# Side-chain substitutions in a minibinder against YALI0A06721p

The target was the Yarrowia protein YALI0A06721p.

Target sequence: MFNQPSQVPEHITSASDHELKLLREQYLDERAALAKRDRGIGQGVIQLQESIDFCVKSCLFIHDELKGTDHSDALLTQVRALNQFRSISLEKMGEIREARSEALFATLMHKRWCEDEMRNRGIEYTDTELVDDLLTLAI

Starting minibinder sequence: MDIEELVRRMNELLDRSGLSPEKQAEYKGEIASIVKKAPNPEIVLFPLQPLLAGLERLVEARREERRR

The predicted pose of the binder on its target:
Amino acid sequence: MFNQPSQVPEHITSASDHELKLLREQYLDERAALAKRDRGIGQGVIQLQESIDFCVKSCLFIHDELKGTDHSDALLTQVRALNQFRSISLEKMGEIREARSEALFATLMHKRWCEDEMRNRGIEYTDTELVDDLLTLAI
Amino acid sequence: MDIEELVRRMNELLDRSGLSPEKQAEYKGEIASIVKKAPNPEIVLFPLQPLLAGLERLVEARREERRR
Repeated sequence: MFNQPSQVPEHITSASDHELKLLREQYLDERAALAKRDRGIGQGVIQLQESIDFCVKSCLFIHDELKGTDHSDALLTQVRALNQFRSISLEKMGEIREARSEALFATLMHKRWCEDEMRNRGIEYTDTELVDDLLTLAI
Repeated sequence: MDIEELVRRMNELLDRSGLSPEKQAEYKGEIASIVKKAPNPEIVLFPLQPLLAGLERLVEARREERRR
């Protein structure tokens, strides 16, 4: 059974004309905030992976410079811990990003439901943002 | 420690690392690039800590060699 409802929620269909306009604006604001955070999470995952790769490579180089000293083993332990953290963190960030992508889709659906109800009532609204919204979600 | 102070300390340690000038420049450039690209300093502070510790150990090892 799908989790997304195919029916317009009652709080939208029962809203006054004024409330309906405010609801649409609220969903637009929520969607914009979520999209900004989703892009930040995606950039963060890429940067974390690149930073870890550089640090692992550099620590292994320094380990070779310190070979035969007490300092060498500590660096290998840190490299192993960093690789474990990398794996756990990338998995966790993927789960958070997936959940936020679902929230982005949900706010888009609620916005569209408000717009459909406004059209049903003959209320005009400006729909100048759709192309930019789709491009934002794709990036 | 904030990211500006971390980078300053890493650059200081690289100056005293005994690594070739080419390697020092490579690391300084890569660290600056990582910080510049980061959308959020928290993301890079964590992975840079092991490297900072490695540089500290390298400098300490060089100092121990000189005290022999």

All structures and effects described here came from computational prediction, and none was confirmed by experiment.

## Helix 2 and the ends of helix 3

Round 1 substituted E to D at position 60, in the binder's helix 3, and predicted affinity was essentially unchanged. E60 had rested against the target's H71, which the shorter aspartate only grazed, and a salt bridge between binder R62 and target E65 also disappeared. Neither contact seemed to contribute much, and the starting design remained the current lead.

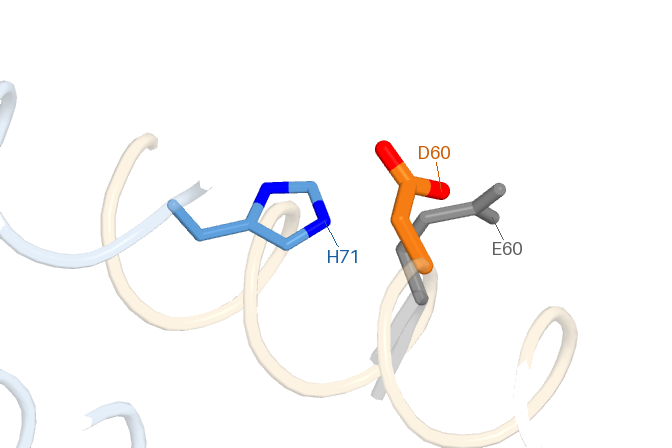
E to D at position 60 beside target H71, with the old side chain in gray, the new one in orange and target residues in blue. Each close-up shows one of several predicted models, with close polar atoms joined by dashes; the text counts only contacts that most of the models share.

Round 2 combined Y to Q at position 27 with I to L at position 34, both in helix 2, and predicted affinity increased. Y27 had lain against target F54, S58 and F61, whereas glutamine kept F54, gave up F61 and hydrogen-bonded to S58. L34 retained the isoleucine's contacts with target S51 and F54 and also reached target E50, which now formed a salt bridge with binder K37. The hydrogen bond, the leucine's fit or both may have helped. Both substitutions were carried into the current lead.

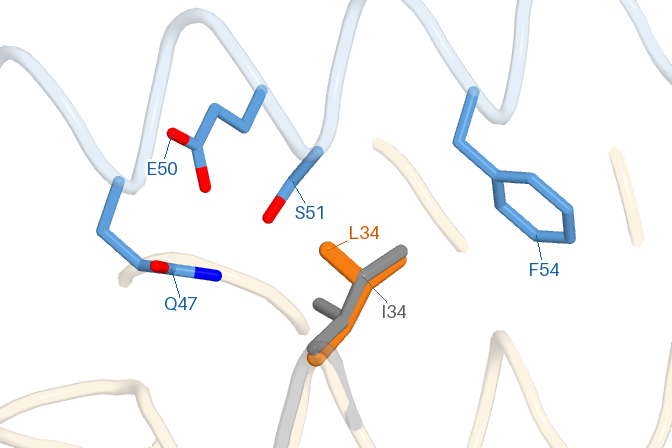
I to L at position 34, with target Q47, E50, S51 and F54.

In round 3, K to D at position 37 and F to D at position 46 came out behind in the prediction. K37 had met target Q47 and paired with target E50, but aspartate lost the salt bridge and hardly reached Q47. In helix 3, D46 still lay against target F85, as the phenylalanine had. Like charges near E50, or a carboxylate against an aromatic ring, could each have been responsible.

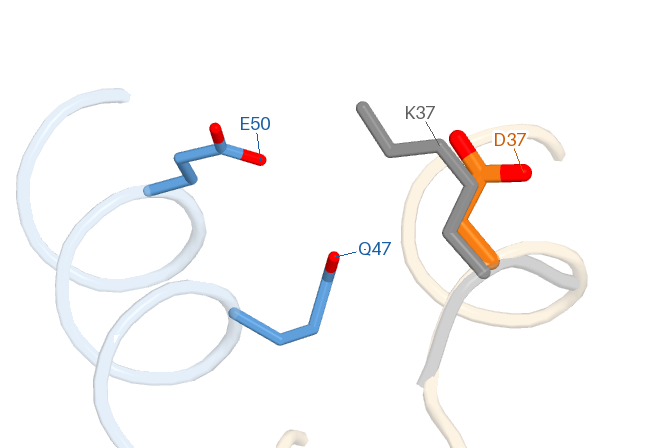
K to D at position 37, with target Q47 and E50.

Round 4 paired I to H at position 43 with A to S at position 61, at opposite ends of helix 3, and was disfavored by the calculation. I43 had contacted target G44, Q47 and L48; histidine lost Q47 and gained a backbone hydrogen bond to target S51. S61, like the alanine, only brushed target L66 and H71, now along with T69. A polar ring may have suited L48 less well than an aliphatic chain, although the serine could not be excluded as the cause.

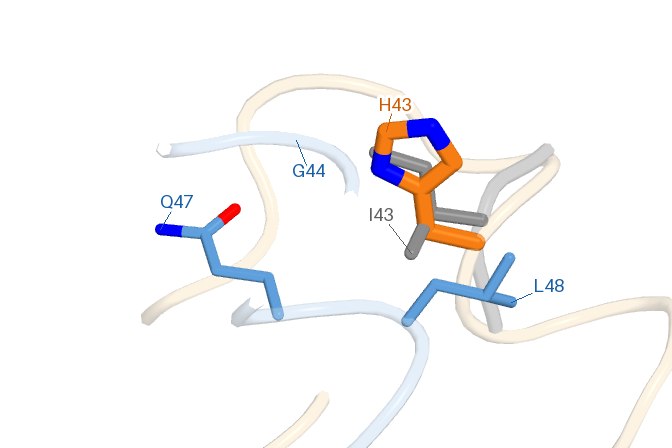
I to H at position 43, with target G44, Q47 and L48.

## The middle of helix 3 and its neighbors

With K to I at position 23 and L to N at position 51, in round 5, predicted affinity decreased sharply. K23, in helix 2, had leaned on target F61, while L51, in helix 3, had sat against target F54, C55, S58 and C59. The variant could not be placed reliably on the target, so its contacts were unknown. An amide on this largely nonpolar patch was a plausible cause, though position 23 had changed too.

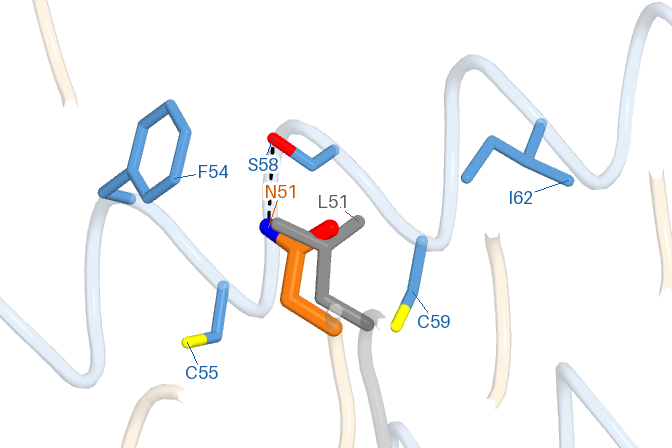
L to N at position 51, with target F54, C55, S58, C59 and I62.

Round 6 made L to F at position 51 and L to A at position 55, and came out far behind in the prediction. Again no trustworthy binding arrangement emerged. Phenylalanine was hydrophobic but may have been too bulky for the leucine's site, and alanine was probably too short to replace the contact of binder L55 with target I62. The two effects could not be separated.

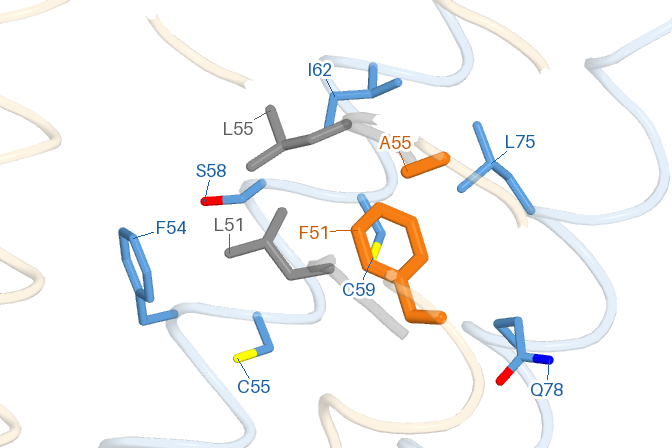
L to F at position 51 and L to A at position 55, laid onto the earlier design's pose, with target F54, C55, S58, C59, I62, L75 and Q78.

Round 7 tested L to Q at position 51 alone, and predicted affinity was much lower. This single substitution was enough to leave the binder's placement uncertain. Burying an amide costs hydrogen bonds to water, which the surface around target F54, C55 and C59 presumably could not repay. Together, the variants at this position suggested a need for both the nonpolar character and the shape of leucine.

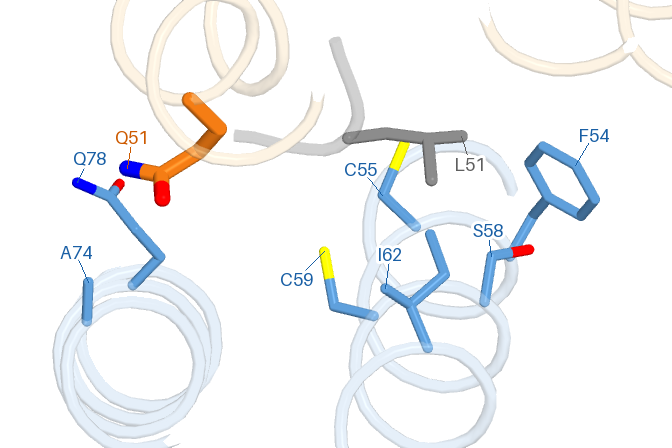
L to Q at position 51, laid onto the earlier design's pose, with target F54, C55, S58, C59, I62, A74 and Q78.

In round 8, I to V at position 43 and L to A at position 48 left predicted affinity about level. V43 stayed against target Q47 and L48, lost G44 and formed a backbone hydrogen bond to target S51. The binder's own L48 had contacted target C55, which alanine scarcely reached, and binder R57 lost target A74. Smaller nonpolar residues thus appeared tolerable here, but the current lead was kept.

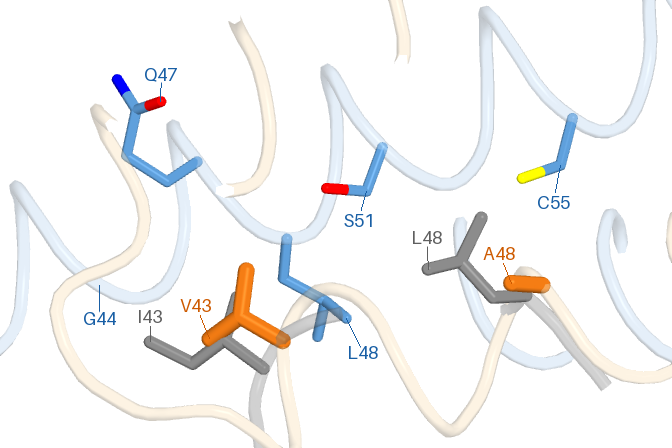
I to V at position 43 and L to A at position 48, with target G44, Q47, L48, S51 and C55.

## Contacts along target residues 47 to 71

Round 9 introduced Q to Y at position 27 and L to A at position 34, and predicted affinity decreased. The restored tyrosine lay against target F54 and S58 without the glutamine's hydrogen bond. A34 only skimmed target S51, where leucine had covered E50, S51 and F54. Either loss could have accounted for the decline.

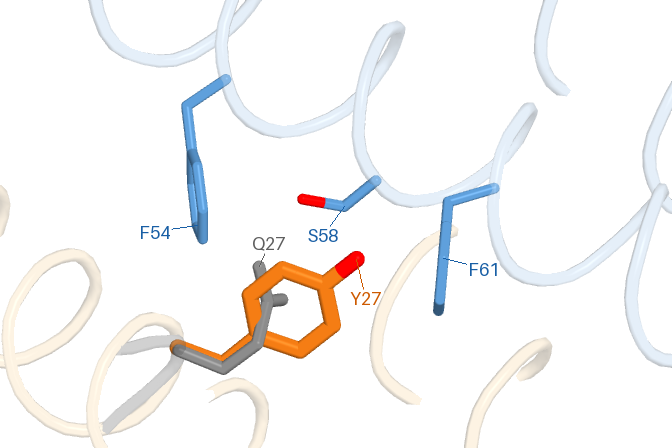
Q to Y at position 27, with target F54, S58 and F61.

The substitutions of round 10, K to R at position 37 and L to F at position 58, were strongly disfavored by the calculation. No dependable model of the complex resulted. Arginine preserved the positive charge facing target E50, whereas phenylalanine put a rigid ring where L58, in helix 3, had fitted against target I62 and L66. Crowding there was one possible explanation.

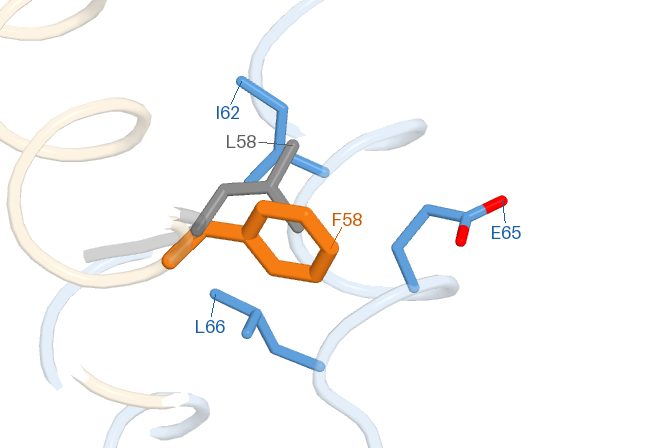
L to F at position 58, laid onto the earlier design's pose, with target I62, E65 and L66.

Round 11 applied K to R at position 37 by itself, with no appreciable change in predicted affinity. Arginine maintained the salt bridge to target E50 and hydrogen-bonded to target Q47, which lysine had simply touched. It was not retained, but its neutrality pointed to F58 as the likely problem in round 10.

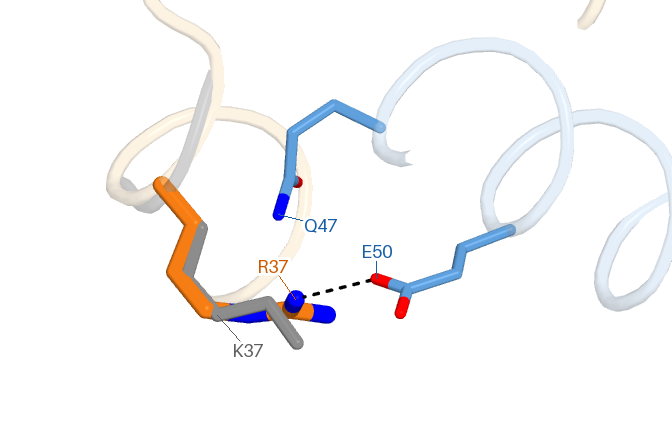
K to R at position 37, with target Q47 and E50.

For E to Q at position 60, in round 12, the prediction was again a near tie. Glutamine made no lasting contact with the target, losing the glutamate's contact with H71, and binder R57 parted from target A74. As in round 1, this edge of the interface seemed to matter little.

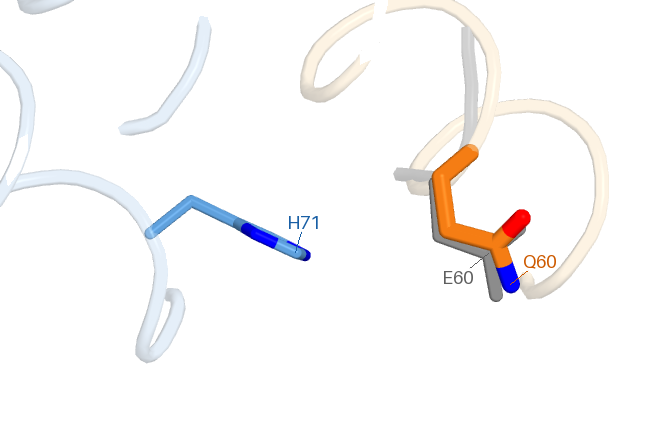
E to Q at position 60, with target H71.

When round 13 joined L to V at position 34 with K to R at position 37, predicted affinity was lower. Valine still met target S51 and F54 but no longer reached E50; R37 kept the salt bridge to E50 without contacting Q47. Since arginine alone had been neutral, valine was the probable cause. Its shorter, beta-branched side chain may have covered this surface less well, and it is also less suited to a helix than leucine.

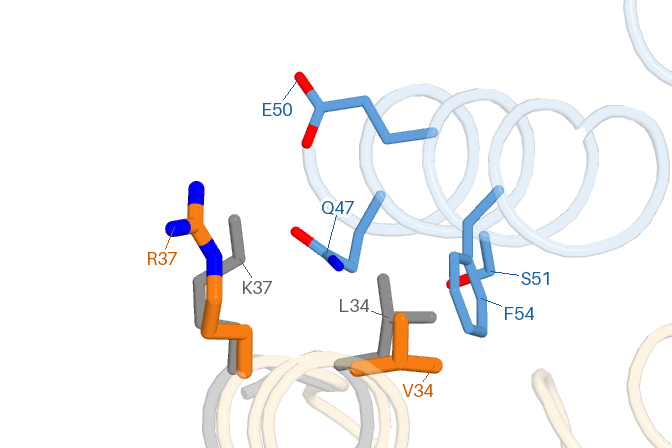
L to V at position 34 and K to R at position 37, with target Q47, E50, S51 and F54.

Round 14 brought L to N at position 19 together with Q to T at position 27, and predicted affinity decreased steeply. L19, in the loop before helix 2, had rested on target F61 and E65, and Q27 had touched F54 and bonded to S58. The variant's position on the target was unresolved. Asparagine may have removed nonpolar cover from F61, or threonine may have been too short to stand in for glutamine.

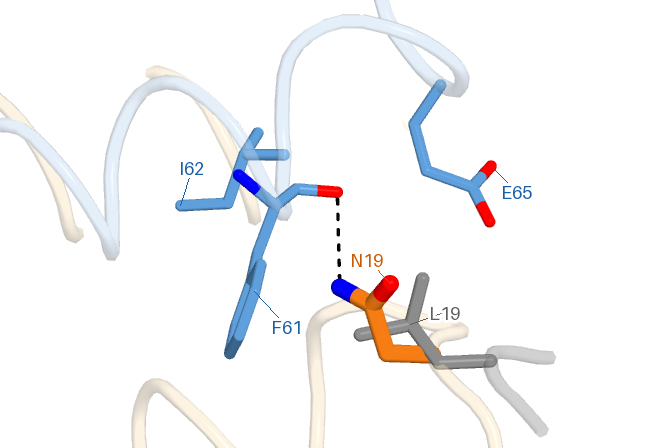
L to N at position 19, with target F61, I62 and E65.

## The target helix around Q78 and the interface rim

In round 15, P to K at position 50, in helix 3, came out ahead in the prediction. Proline had contacted target Q78 and L82, and lysine added A81. Nearby, binder A53 gained target Q78 and binder P47 exchanged target L48 for F85, while binder R57 lost target H71. Lysine formed no salt bridge, so the benefit may have come from its long aliphatic stem or from removing a proline that constrained the helix. This variant became the current lead.

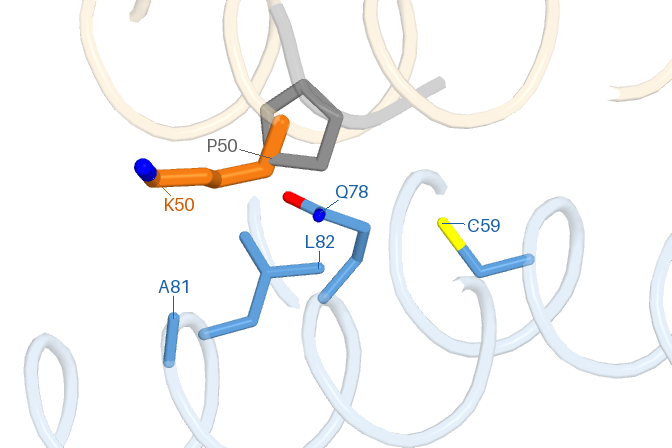
P to K at position 50, with target C59, Q78, A81 and L82.

Round 16 added A to N at position 53 and E to A at position 60, and predicted affinity held steady. N53 kept the alanine's contact with target Q78 and also hydrogen-bonded to it. A60 nearly lost target H71, which binder R57 regained. The new bond brought no net gain, perhaps because it merely replaced bonds to water, and neither substitution was kept.

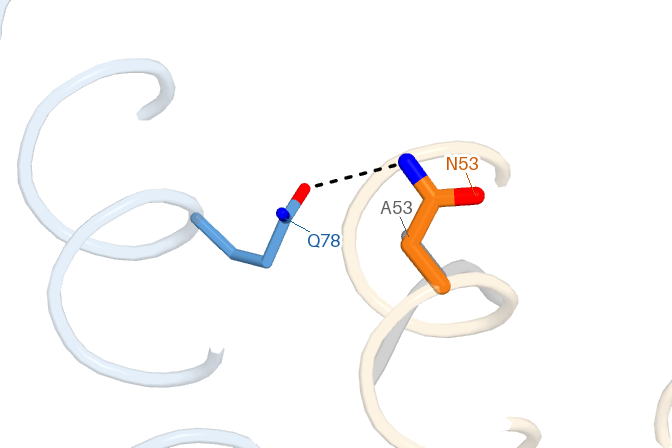
A to N at position 53, with target Q78.

The calculation was indifferent to L to V at position 19 in round 17. Valine remained on target F61 but lost E65, suggesting that nonpolar contact with the aromatic ring was the more useful part of this loop residue's role. Leucine stayed in the current lead.

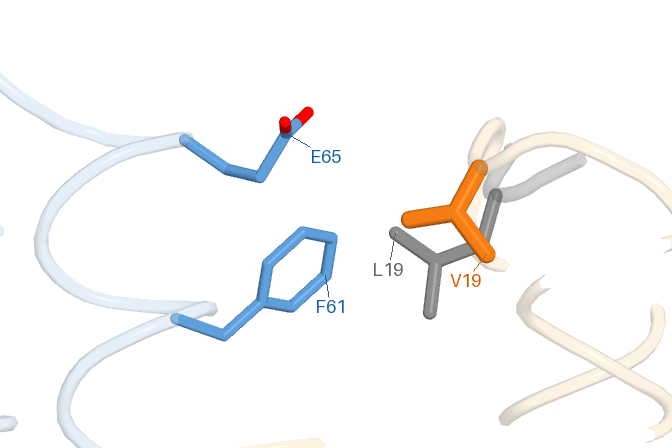
L to V at position 19, with target F61 and E65.

Round 18 substituted K to H at position 37, and predicted affinity was comparable to that of the current lead. Histidine made only glancing contact with target Q47 and no salt bridge to target E50. That ion pair therefore appeared dispensable, and its loss alone was unlikely to explain round 3. Lysine was retained.

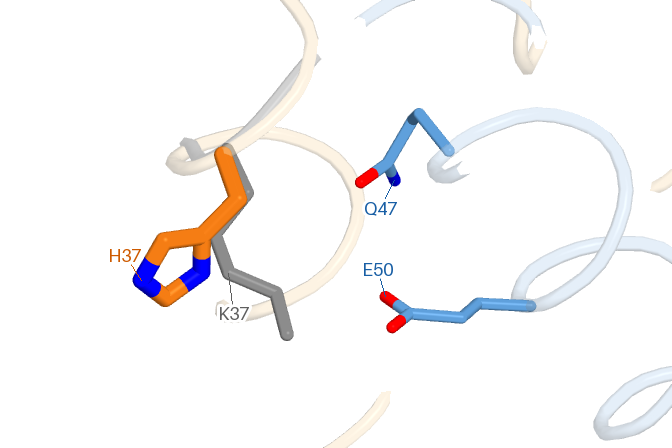
K to H at position 37, with target Q47 and E50.

In round 19, A to S at position 53 came out neither ahead nor behind in the prediction. Serine lay against target Q78 much as alanine had, and binder R57 again reached target H71. The added hydroxyl offered no evident advantage and was not carried forward.

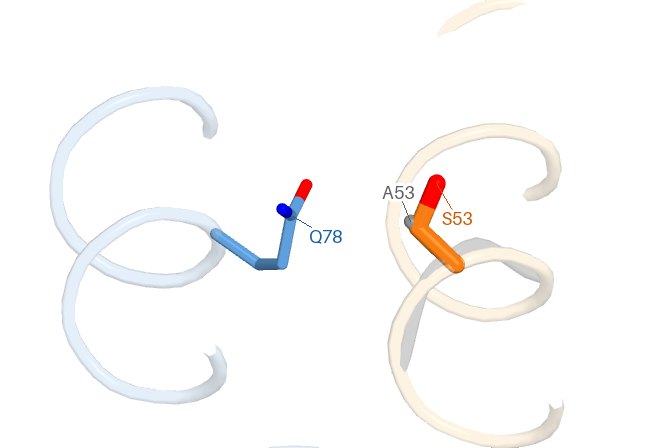
A to S at position 53, with target Q78.

## What the predictions favored on this target

The best design overall was that of round 15, which carried Y to Q at position 27, I to L at position 34 and P to K at position 50. Its interface was modelled with confidence, and its predicted affinity was much higher than that of the starting design.

Final sequence: MDIEELVRRMNELLDRSGLSPEKQAEQKGEIASLVKKAPNPEIVLFPLQKLLAGLERLVEARREERRR

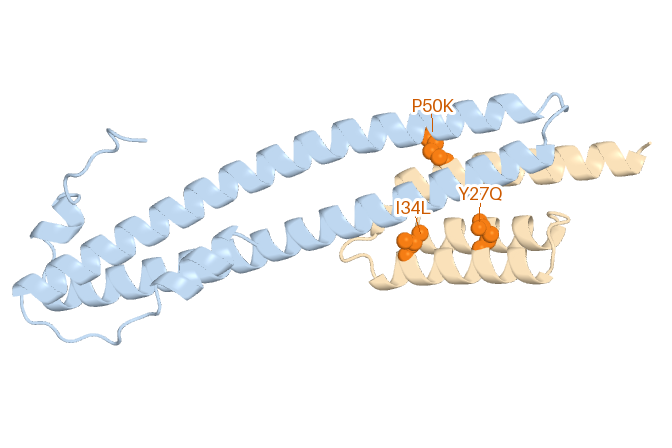
The whole final complex, with the target in pale blue, the binder in pale orange and side chains that differ from the start as orange spheres.

The predictions favored a nonpolar core in the binder's helix 3, with L51 against target F54, C55 and S58, and L58 against target I62 and L66. L55 on target I62 probably belonged to this core, although it was never varied alone. In helix 2, they favored L34 across target E50, S51 and F54, together with Q27 hydrogen-bonded to S58. Lysine was preferred to proline at binder position 50, facing target Q78, A81 and L82.

The rim was more permissive. Binder positions 19 and 43 accepted leucine or isoleucine, respectively, as well as valine; position 37 accepted lysine, arginine or histidine; and extra polar contacts at 37 and 53, or lost contacts at 60, made little predicted difference.

The clearest thing to avoid was a polar side chain at binder position 51, followed by an aromatic ring at 58 and a shortened side chain at 34. On the weaker evidence of paired substitutions, the predictions also argued against phenylalanine at 51, aspartate at 37 or 46, histidine at 43, asparagine at 19 and threonine at 27.